# Side-chain preferences at the interface of a dioxygenase and a minibinder

The target is a phytanoyl-CoA dioxygenase family protein from Verrucomicrobiota, or possibly one domain of it. Its binding site consists of largely hydrophobic strands bordered by loops bearing aromatic residues, prolines and arginines.

Target sequence: MWASSFFIKEPRTSSMVGWHQDAYYWPMAPHNSVTVWLAFDDVDEVNGGMKLLPGSHRGGVIKHRKSLSTASVLTLELADGSDFSADQAIQFRLKAGECSLHDDRAIHGSPANPSDRRRAGLTIRYSGTDVKNDLSVNPNFKTYLCRGVDEFQLNPIGVPPTTRYGRPSFKAVSNEEAGKG

Starting minibinder, 71 residues: GQEELQRRLRKVKRDIKRLVKELAKDLNDDVTIFALADVFADLIEVVKEAAEKGYELDYTGFQVFRDLFKR

Computed backbone of the complex, before any changes:
Amino acid sequence: MWASSFFIKEPRTSSMVGWHQDAYYWPMAPHNSVTVWLAFDDVDEVNGGMKLLPGSHRGGVIKHRKSLSTASVLTLELADGSDFSADQAIQFRLKAGECSLHDDRAIHGSPANPSDRRRAGLTIRYSGTDVKNDLSVNPNFKTYLCRGVDEFQLNPIGVPPTTRYGRPSFKAVSNEEAGKG
Amino acid sequence: GQEELQRRLRKVKRDIKRLVKELAKDLNDDVTIFALADVFADLIEVVKEAAEKGYELDYTGFQVFRDLFKR
């Protein structure tokens, strides 16, 4: 685990997220990360639920360009002429307490939320222990070992949060350059 | 086996529902966020093993893409 963030679209919000791959933004190598998206509200096409192109992660990281939309919360999105069709996208439809998983190379995006319903989700981001962050880009980057052994010891290790029973405190590193919903 | 992975998946679903209710009381509850992170690490392991072994689990309540971990 290396990040967590809430991504909330308030009712009647015009902002959107263009088609992109998370891996294009993240100064991480190799590309071997998974994101959990946990719904805190019911999510569908009406309130700005995500869309994802199934299998698009197998095509590797492709070229992005500066977004031309002023409504986009991302500065970059897939370049024109990319080998994908938006018509093949799956719409996320989740009840509160349900989740989805996507690879860091999966092509995804989300429309605006013109509805009266909030769209809130929690992201938690994981990588293999063989994935190295570029600390010259993200000097405060930390990882937290959840499973297995940190065989490669490539990244700084954070301290998990402490309860009143003495567990270490954990703060997810906010990665504004890598934060996407 | 496949039955064991299916049992783990059902436990993950129960744990998520409980922890979401707890986190909804205070979205800044880092202890509960880390508890969720631990449960989702188990989910990722279950999904990865099922894909590697060719198991088809009941993913009701999850949107898991069947080829997420296939090479």
């Amino acid at each position: 685990m290396w990040a967590s963030s809430f991504f909330i679209k308030e009712p009647r919000t015009s902002s959107m997220v263009g088609w992109h791959q998370d891996a294009y933004y993240w100064p991480m190598a190799p590309h071997n990360s998974v994101t959990v998206w946990l719904a805190f509200d019911d999510v569908d096409e009406v309130n700005g639920g995500m869309k994802l192109l199934p299998g698009s992660h197998r095509g590797g990281v492709i070229k992005h360009r500066k977004s031309l939309s002023t409504a986009s919360v991302l500065t970059l999105e897939l370049a024109d002429g990319s080998d994908f069709s938006a018509d093949q996208a799956i719409q996320f439809r989740l009840k509160a307490g349900e989740c989805s998983l996507h690879d860091d190379r999966a092509i995804h995006g989300s429309p605006a939320n013109p509805s009266d319903r909030r769209r809130a989700g929690l992201t938690i981001r994981y990588s293999g222990t063989d994935v190295k962050n570029d600390l010259s880009v993200n000097p405060n980057f930390k990882t937290y070992l959840c499973r297995g052994v940190d065989e490669f010891q490539l990244n700084p290790i954070g301290v998990p949060p402490t309860t009143r029973y003495g567990r270490p405190s954990f703060k997810a590193v906010s990665n504004e350059e890598a934060g996407k919903g | 086996g496949q039955e064991e992975l299916q049992r783990r998946l059902r436990k993950v679903k129960r744990d998520i529902k409980r922890l979401v209710k707890e986190l909804a009381k205070d979205l800044n509850d880092d202890v509960t966020i880390f508890a969720l992170a631990d449960v989702f690490a188990d989910l990722i392991e279950v999904v990865k093993e099922a894909a590697e072994k060719g198991y088809e689990l009941d993913y009701t309540g999850f949107q898991v893409f069947r080829d997420l971990f296939k090479r």

All structures and binding outcomes described here are computed, and none comes from an experiment. The binder meets the site with two helices, their connecting loop and a C-terminal loop. Each mutant is built on and compared with the working design, meaning the best design up to that point.

## The helical face

With I16Y and F62W in the binder, predicted binding goes down. Y16 reaches target L38 and hydrogen-bonds to the backbone of G97, residues that isoleucine only grazes, while W62 stays against target C99. However, binder L36 leaves target L38 and binder F40 leaves target Y126, suggesting that the added bulk displaces helix 2.

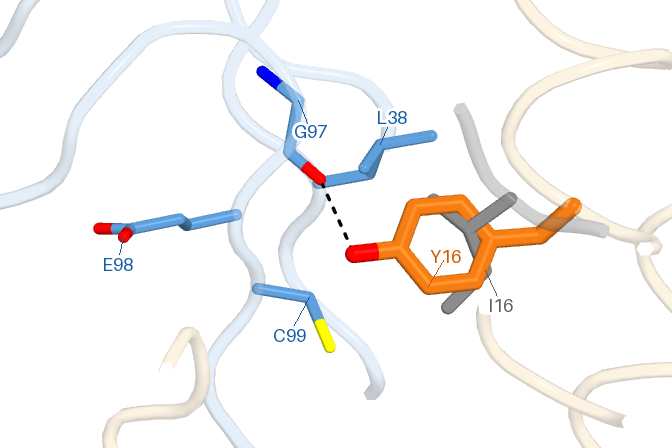
I16Y beside target L38, G97 and C99, with the old side chain gray, the new one orange and target residues blue. Here and below, any dashes link polar atoms that lie close in one sampled model; some don't hold up in repeat predictions, and the text doesn't count them.

After L36I and D38Q, the binder is expected to lose affinity relative to the working design. I36 keeps target L38 and adds I124. Neutral Q38 meets target C146 but trades a salt bridge with target R147 for a hydrogen bond, which may cost more than the extra packing returns.

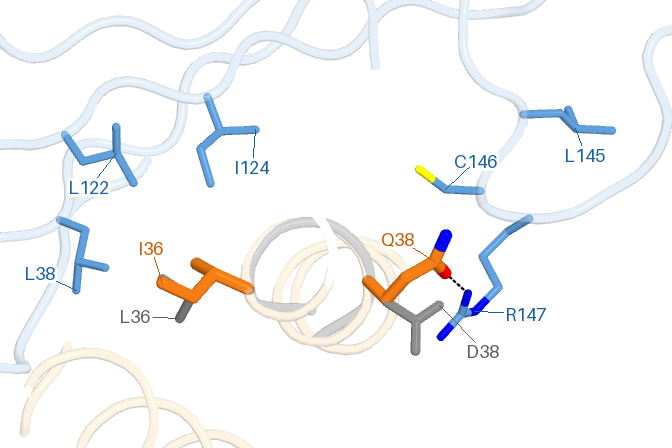
L36I and D38Q with target L38, I124, C146 and R147.

For the binder carrying L23F and D42K, modelled association is disfavored. F23 touches the same target rings as leucine, F6 and F40. K42 brings a positive charge close to target R147, a plausible source of repulsion, and binder D38 loses its backbone hydrogen bond to that arginine.

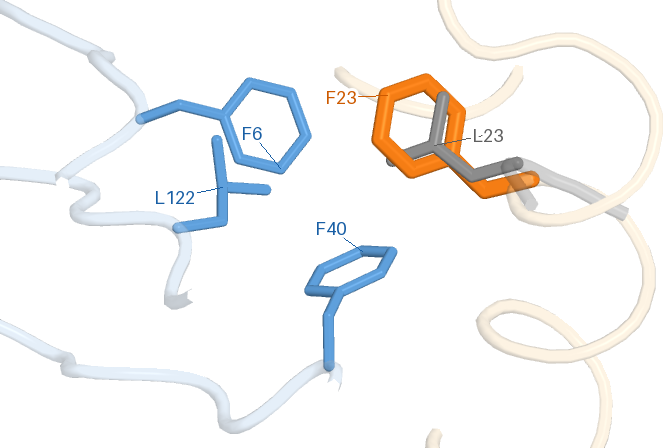
L23F with target F6, F40 and L122.

## The C-terminal loop

G61S, D67S and L68V together likely make a poorer binder than the working design. Position 61 loses its backbone pairing with target C99, and position 67 its salt bridge with target R58. V68 still lies against target L101 and H102 but lacks leucine's backbone hydrogen bond to H57. Any of these losses could contribute.

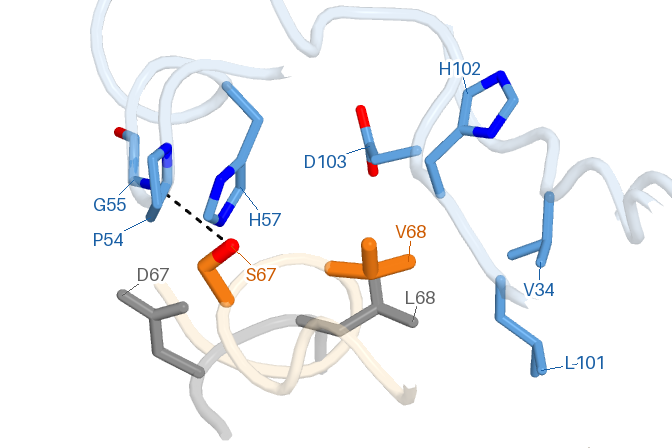
L68V and D67S with target V34, H57, L101 and H102.

When Q63S and D67L are introduced, computed binding falls. Binder Q63 rests against target F92, L94 and S100 and pairs its backbone with C99 and L101, whereas serine only brushes L94 and C99. Uncharged L67 forfeits the salt bridge to target R58, so the loop appears less well anchored.

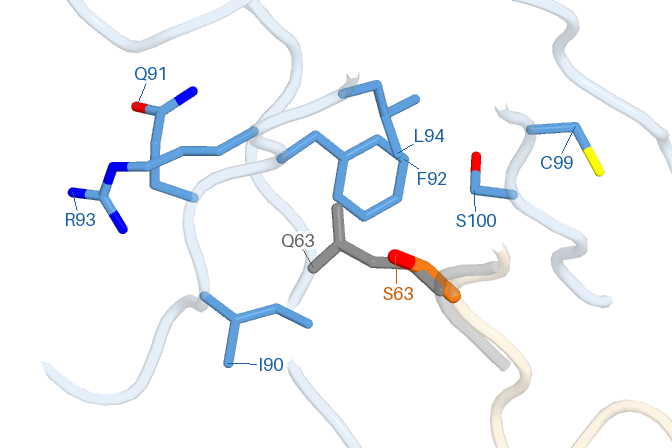
Q63S with target F92, L94, C99 and S100.

## Helix 2 over the strands

After T32I and F40L, the binder shows a predicted gain in affinity, and this mutant becomes the working design. I32 just reaches target Y165, where threonine has no lasting contact. L40 keeps target V36 and I124 but gives up L38, C99 and Y126, while binder I16, V20 and A41 gain packing. A smaller residue at 40 may let the helices settle closer, although the two replacements are not separated.

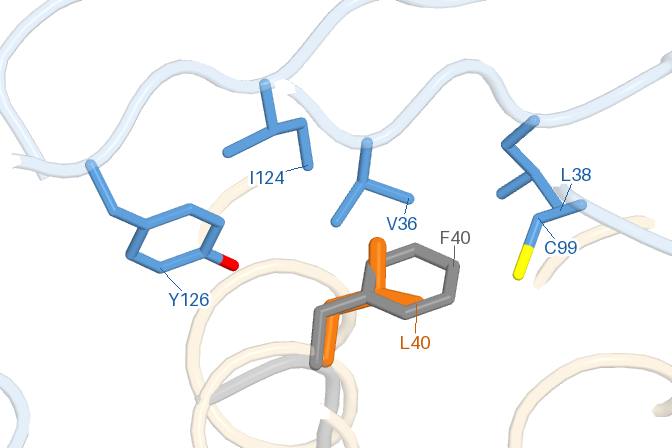
Binder F40L with target V36, L38, C99, I124 and Y126.

With A41G and F69T, association is predicted to be less favorable. Binder A41 nestles against target Y126, C146 and R147, and glycine retains little of this contact, besides being a poorer helix former. T69 loses the phenylalanine's contact with target V34. New backbone hydrogen bonds from binder F65 apparently do not compensate.

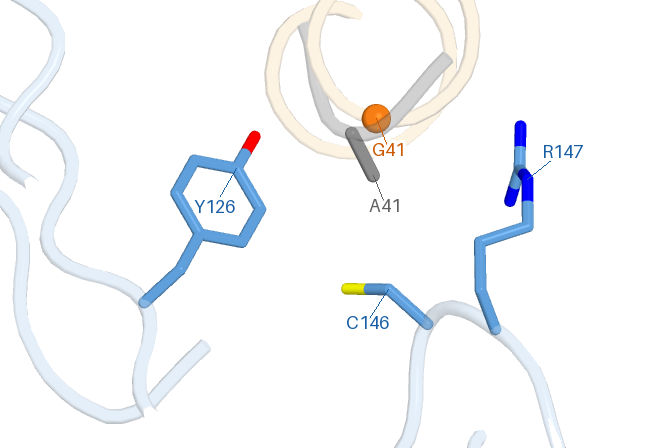
A41G with target Y126, C146 and R147.

## The loop along the strand edge

D30A, Q63S and D67L likely give a weaker binder than the working design. A30 sits more firmly on target P161, and S63 keeps the backbone pairing but loses target F92. L67 abandons target R58 for the hydrophobic V34 and L101, while binder L68 comes off target L101, suggesting a rearranged loop.

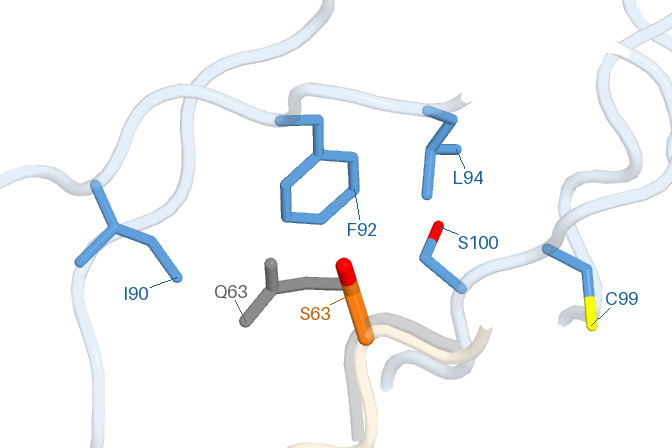
Q63S with target I90, F92, C99 and S100.

If Q63S and D67L are made without D30A, predicted binding still drops, so the loss does not require the alanine. Here S63 retains glutamine's contacts, including target F92, while L67 again exchanges target R58 for V34 and L101. This points toward the missing salt bridge without isolating it.

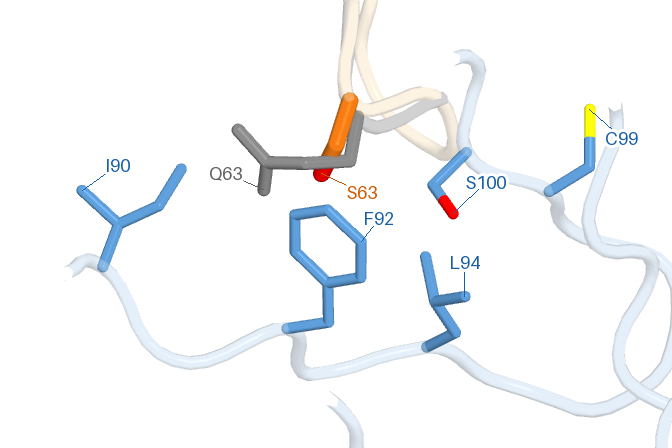
Q63S near target F92, L94, C99 and S100.

## The helices and the flanking target loops

After L23K, K25R and L27M, the binder is expected to show lower affinity. K23 still touches target F6 and F40, M27 keeps only F6, and position 25 remains off the interface. Placing a charge beside these rings while thinning their hydrophobic cover may explain the result.

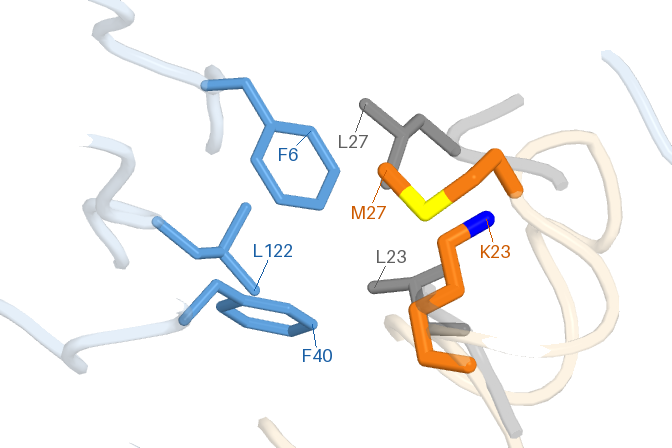
L23K and L27M with target F6, F40 and L122.

For the binder carrying D30S, L40G and D42E, computed association is favored, and all three replacements enter the working design. S30 rests on target P161, which aspartate only skims. E42, longer than aspartate, forms a salt bridge with target R147. G40 gives up leucine's packing on target V36 and I124, yet binder K17, A24 and D26 gain contacts with target G97, F40 and Y165, respectively. Removing bulk may allow the binder to reseat, but no single replacement can be credited.

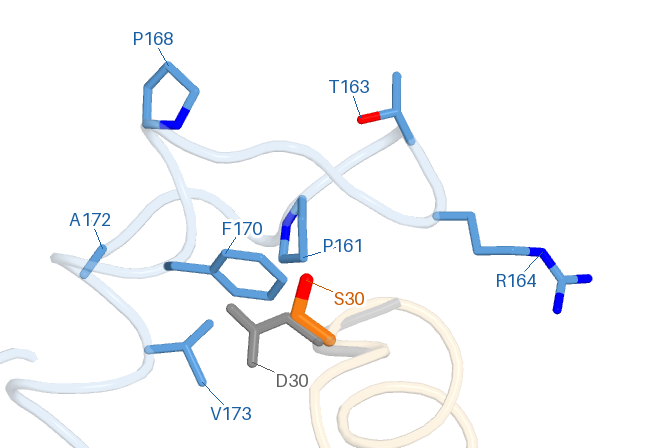
D30S with target P161, T163 and R164.

## Polar contacts of helix 2 and the C-terminal loop

D38Y with Q63E likely yields a poorer binder than the new working design. Y38 lies against target C146 but loses aspartate's salt bridge and backbone hydrogen bond to R147. E63 keeps its packing and backbone pairing but no longer bonds to the backbone of target Q91 and R93, perhaps because glutamate lacks glutamine's amide donor.

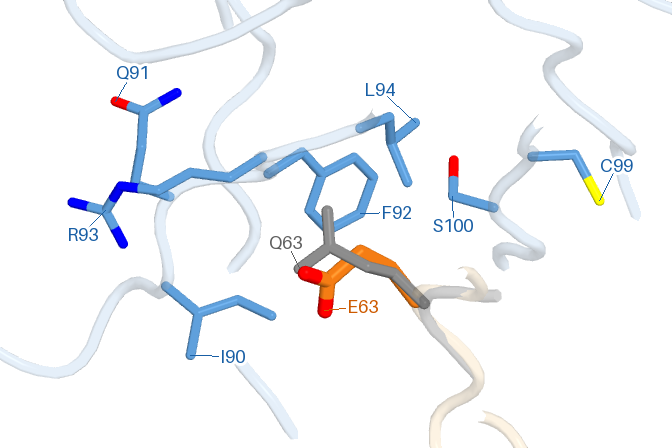
Q63E with target Q91, F92, R93 and L94.

With D38Y, G40L and F65Q, modelled binding goes down. Y38 again loses target R147. L40 regains packing on the strands, but binder K17 and A24 lose theirs. Q65 forms hydrogen bonds with target H57, L101 and D103 while leaving P54, I90 and F92, a nonpolar patch probably better suited to phenylalanine.

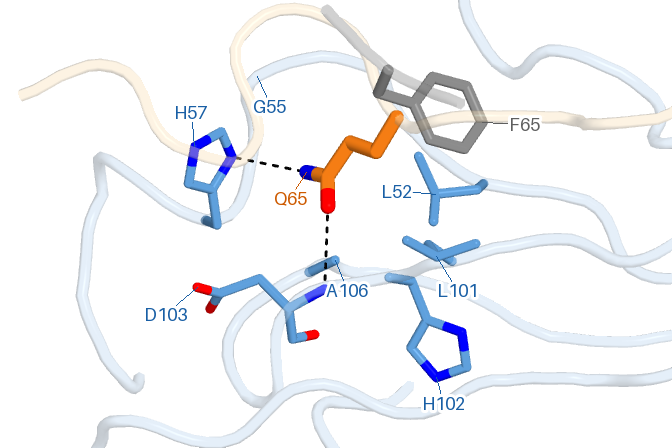
F65Q with target L52, H57, L101 and D103.

After A24S, G40L and Q63E, a loss in affinity is predicted. S24 scarcely reaches target F40, against which alanine packs, and E63 holds none of glutamine's contacts steadily. L40 recovers target V36 and I124, but binder L43 and I44 come away from target L101 and V34, suggesting a poorer overall fit.

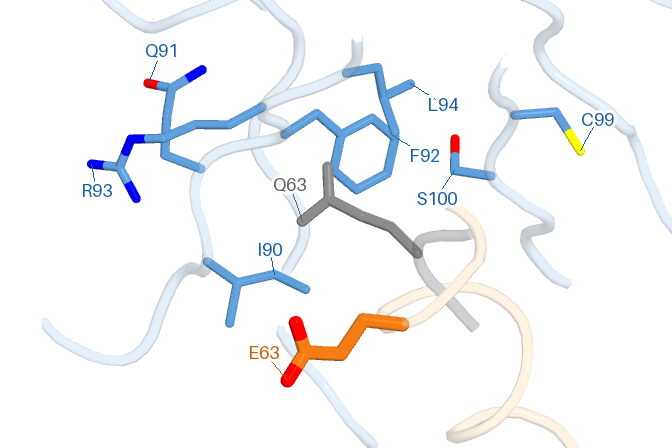
Q63E near target F92, R93, C99 and S100.

## Around the connecting loop

For the binder with L23F, L27H and I33V, predicted association is disfavored. F23 preserves contact with target F6 and F40, but the more polar H27 loses both, and V33 remains marginal near target S4. Binder D26 also releases target Y165, consistent with a loosened connecting loop.

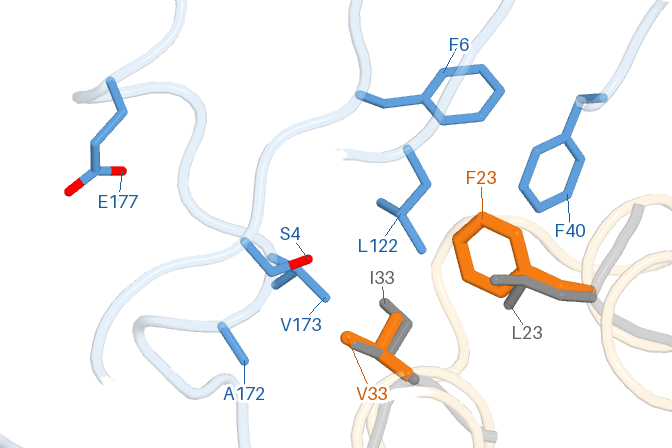
L23F and I33V with target S4, F6 and F40.

L27A and A41K likely make a weaker binder than the working design. The short A27 reaches target F6 but no longer F40, and binder D26 again leaves target Y165. K41 keeps alanine's contacts, yet binder D38 loses its salt bridge with target R147, possibly because lysine adds a competing positive charge.

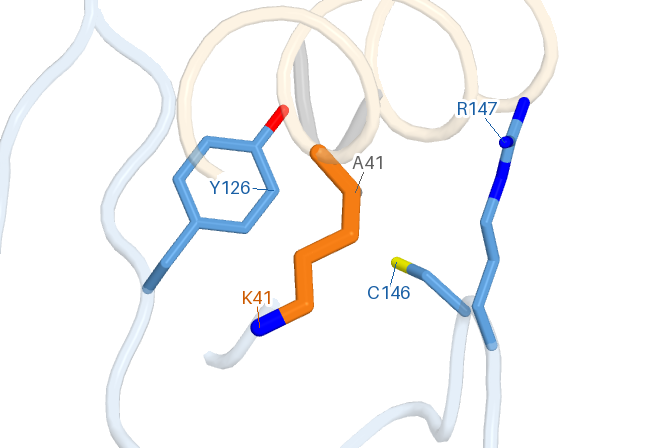
A41K with target Y126, C146 and R147.

## The interface as a whole

The best design carries D30S, T32I, F40G (by way of leucine) and D42E. It is predicted to bind far better than the starting design, and its interface is modelled with confidence.

Final sequence: GQEELQRRLRKVKRDIKRLVKELAKDLNDSVIIFALADVGAELIEVVKEAAEKGYELDYTGFQVFRDLFKR

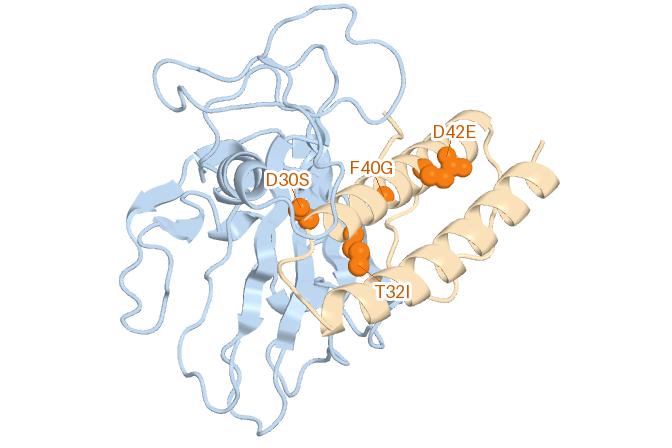
The final complex, with the target pale blue, the binder pale orange and side chains that differ from the start as orange spheres.

Because every mutant combines replacements, preferences at individual positions remain inferences. Around target R147, the predictions favor acidic binder residues, D38 and E42, with a small alanine at 41. Against target F6 and F40, they favor leucines at binder positions 23 and 27. Binder F34, A37, L43 and I44, which are never varied, supply further nonpolar packing. Binder position 40 appears to need little bulk: both improved mutants shrink it, and both that restore leucine fare worse.

In the binder's C-terminal loop, the predictions favor glutamine at 63 for hydrogen bonds to the target backbone, aspartate at 67 opposite target R58, and large hydrophobic residues at 65, 68 and 69. They argue against placing lysine near target R147, neutralizing the salt-bridging aspartates, shortening or polarizing the residues facing target F6 and F40, and adding bulk that gains local contacts at the expense of its neighbors.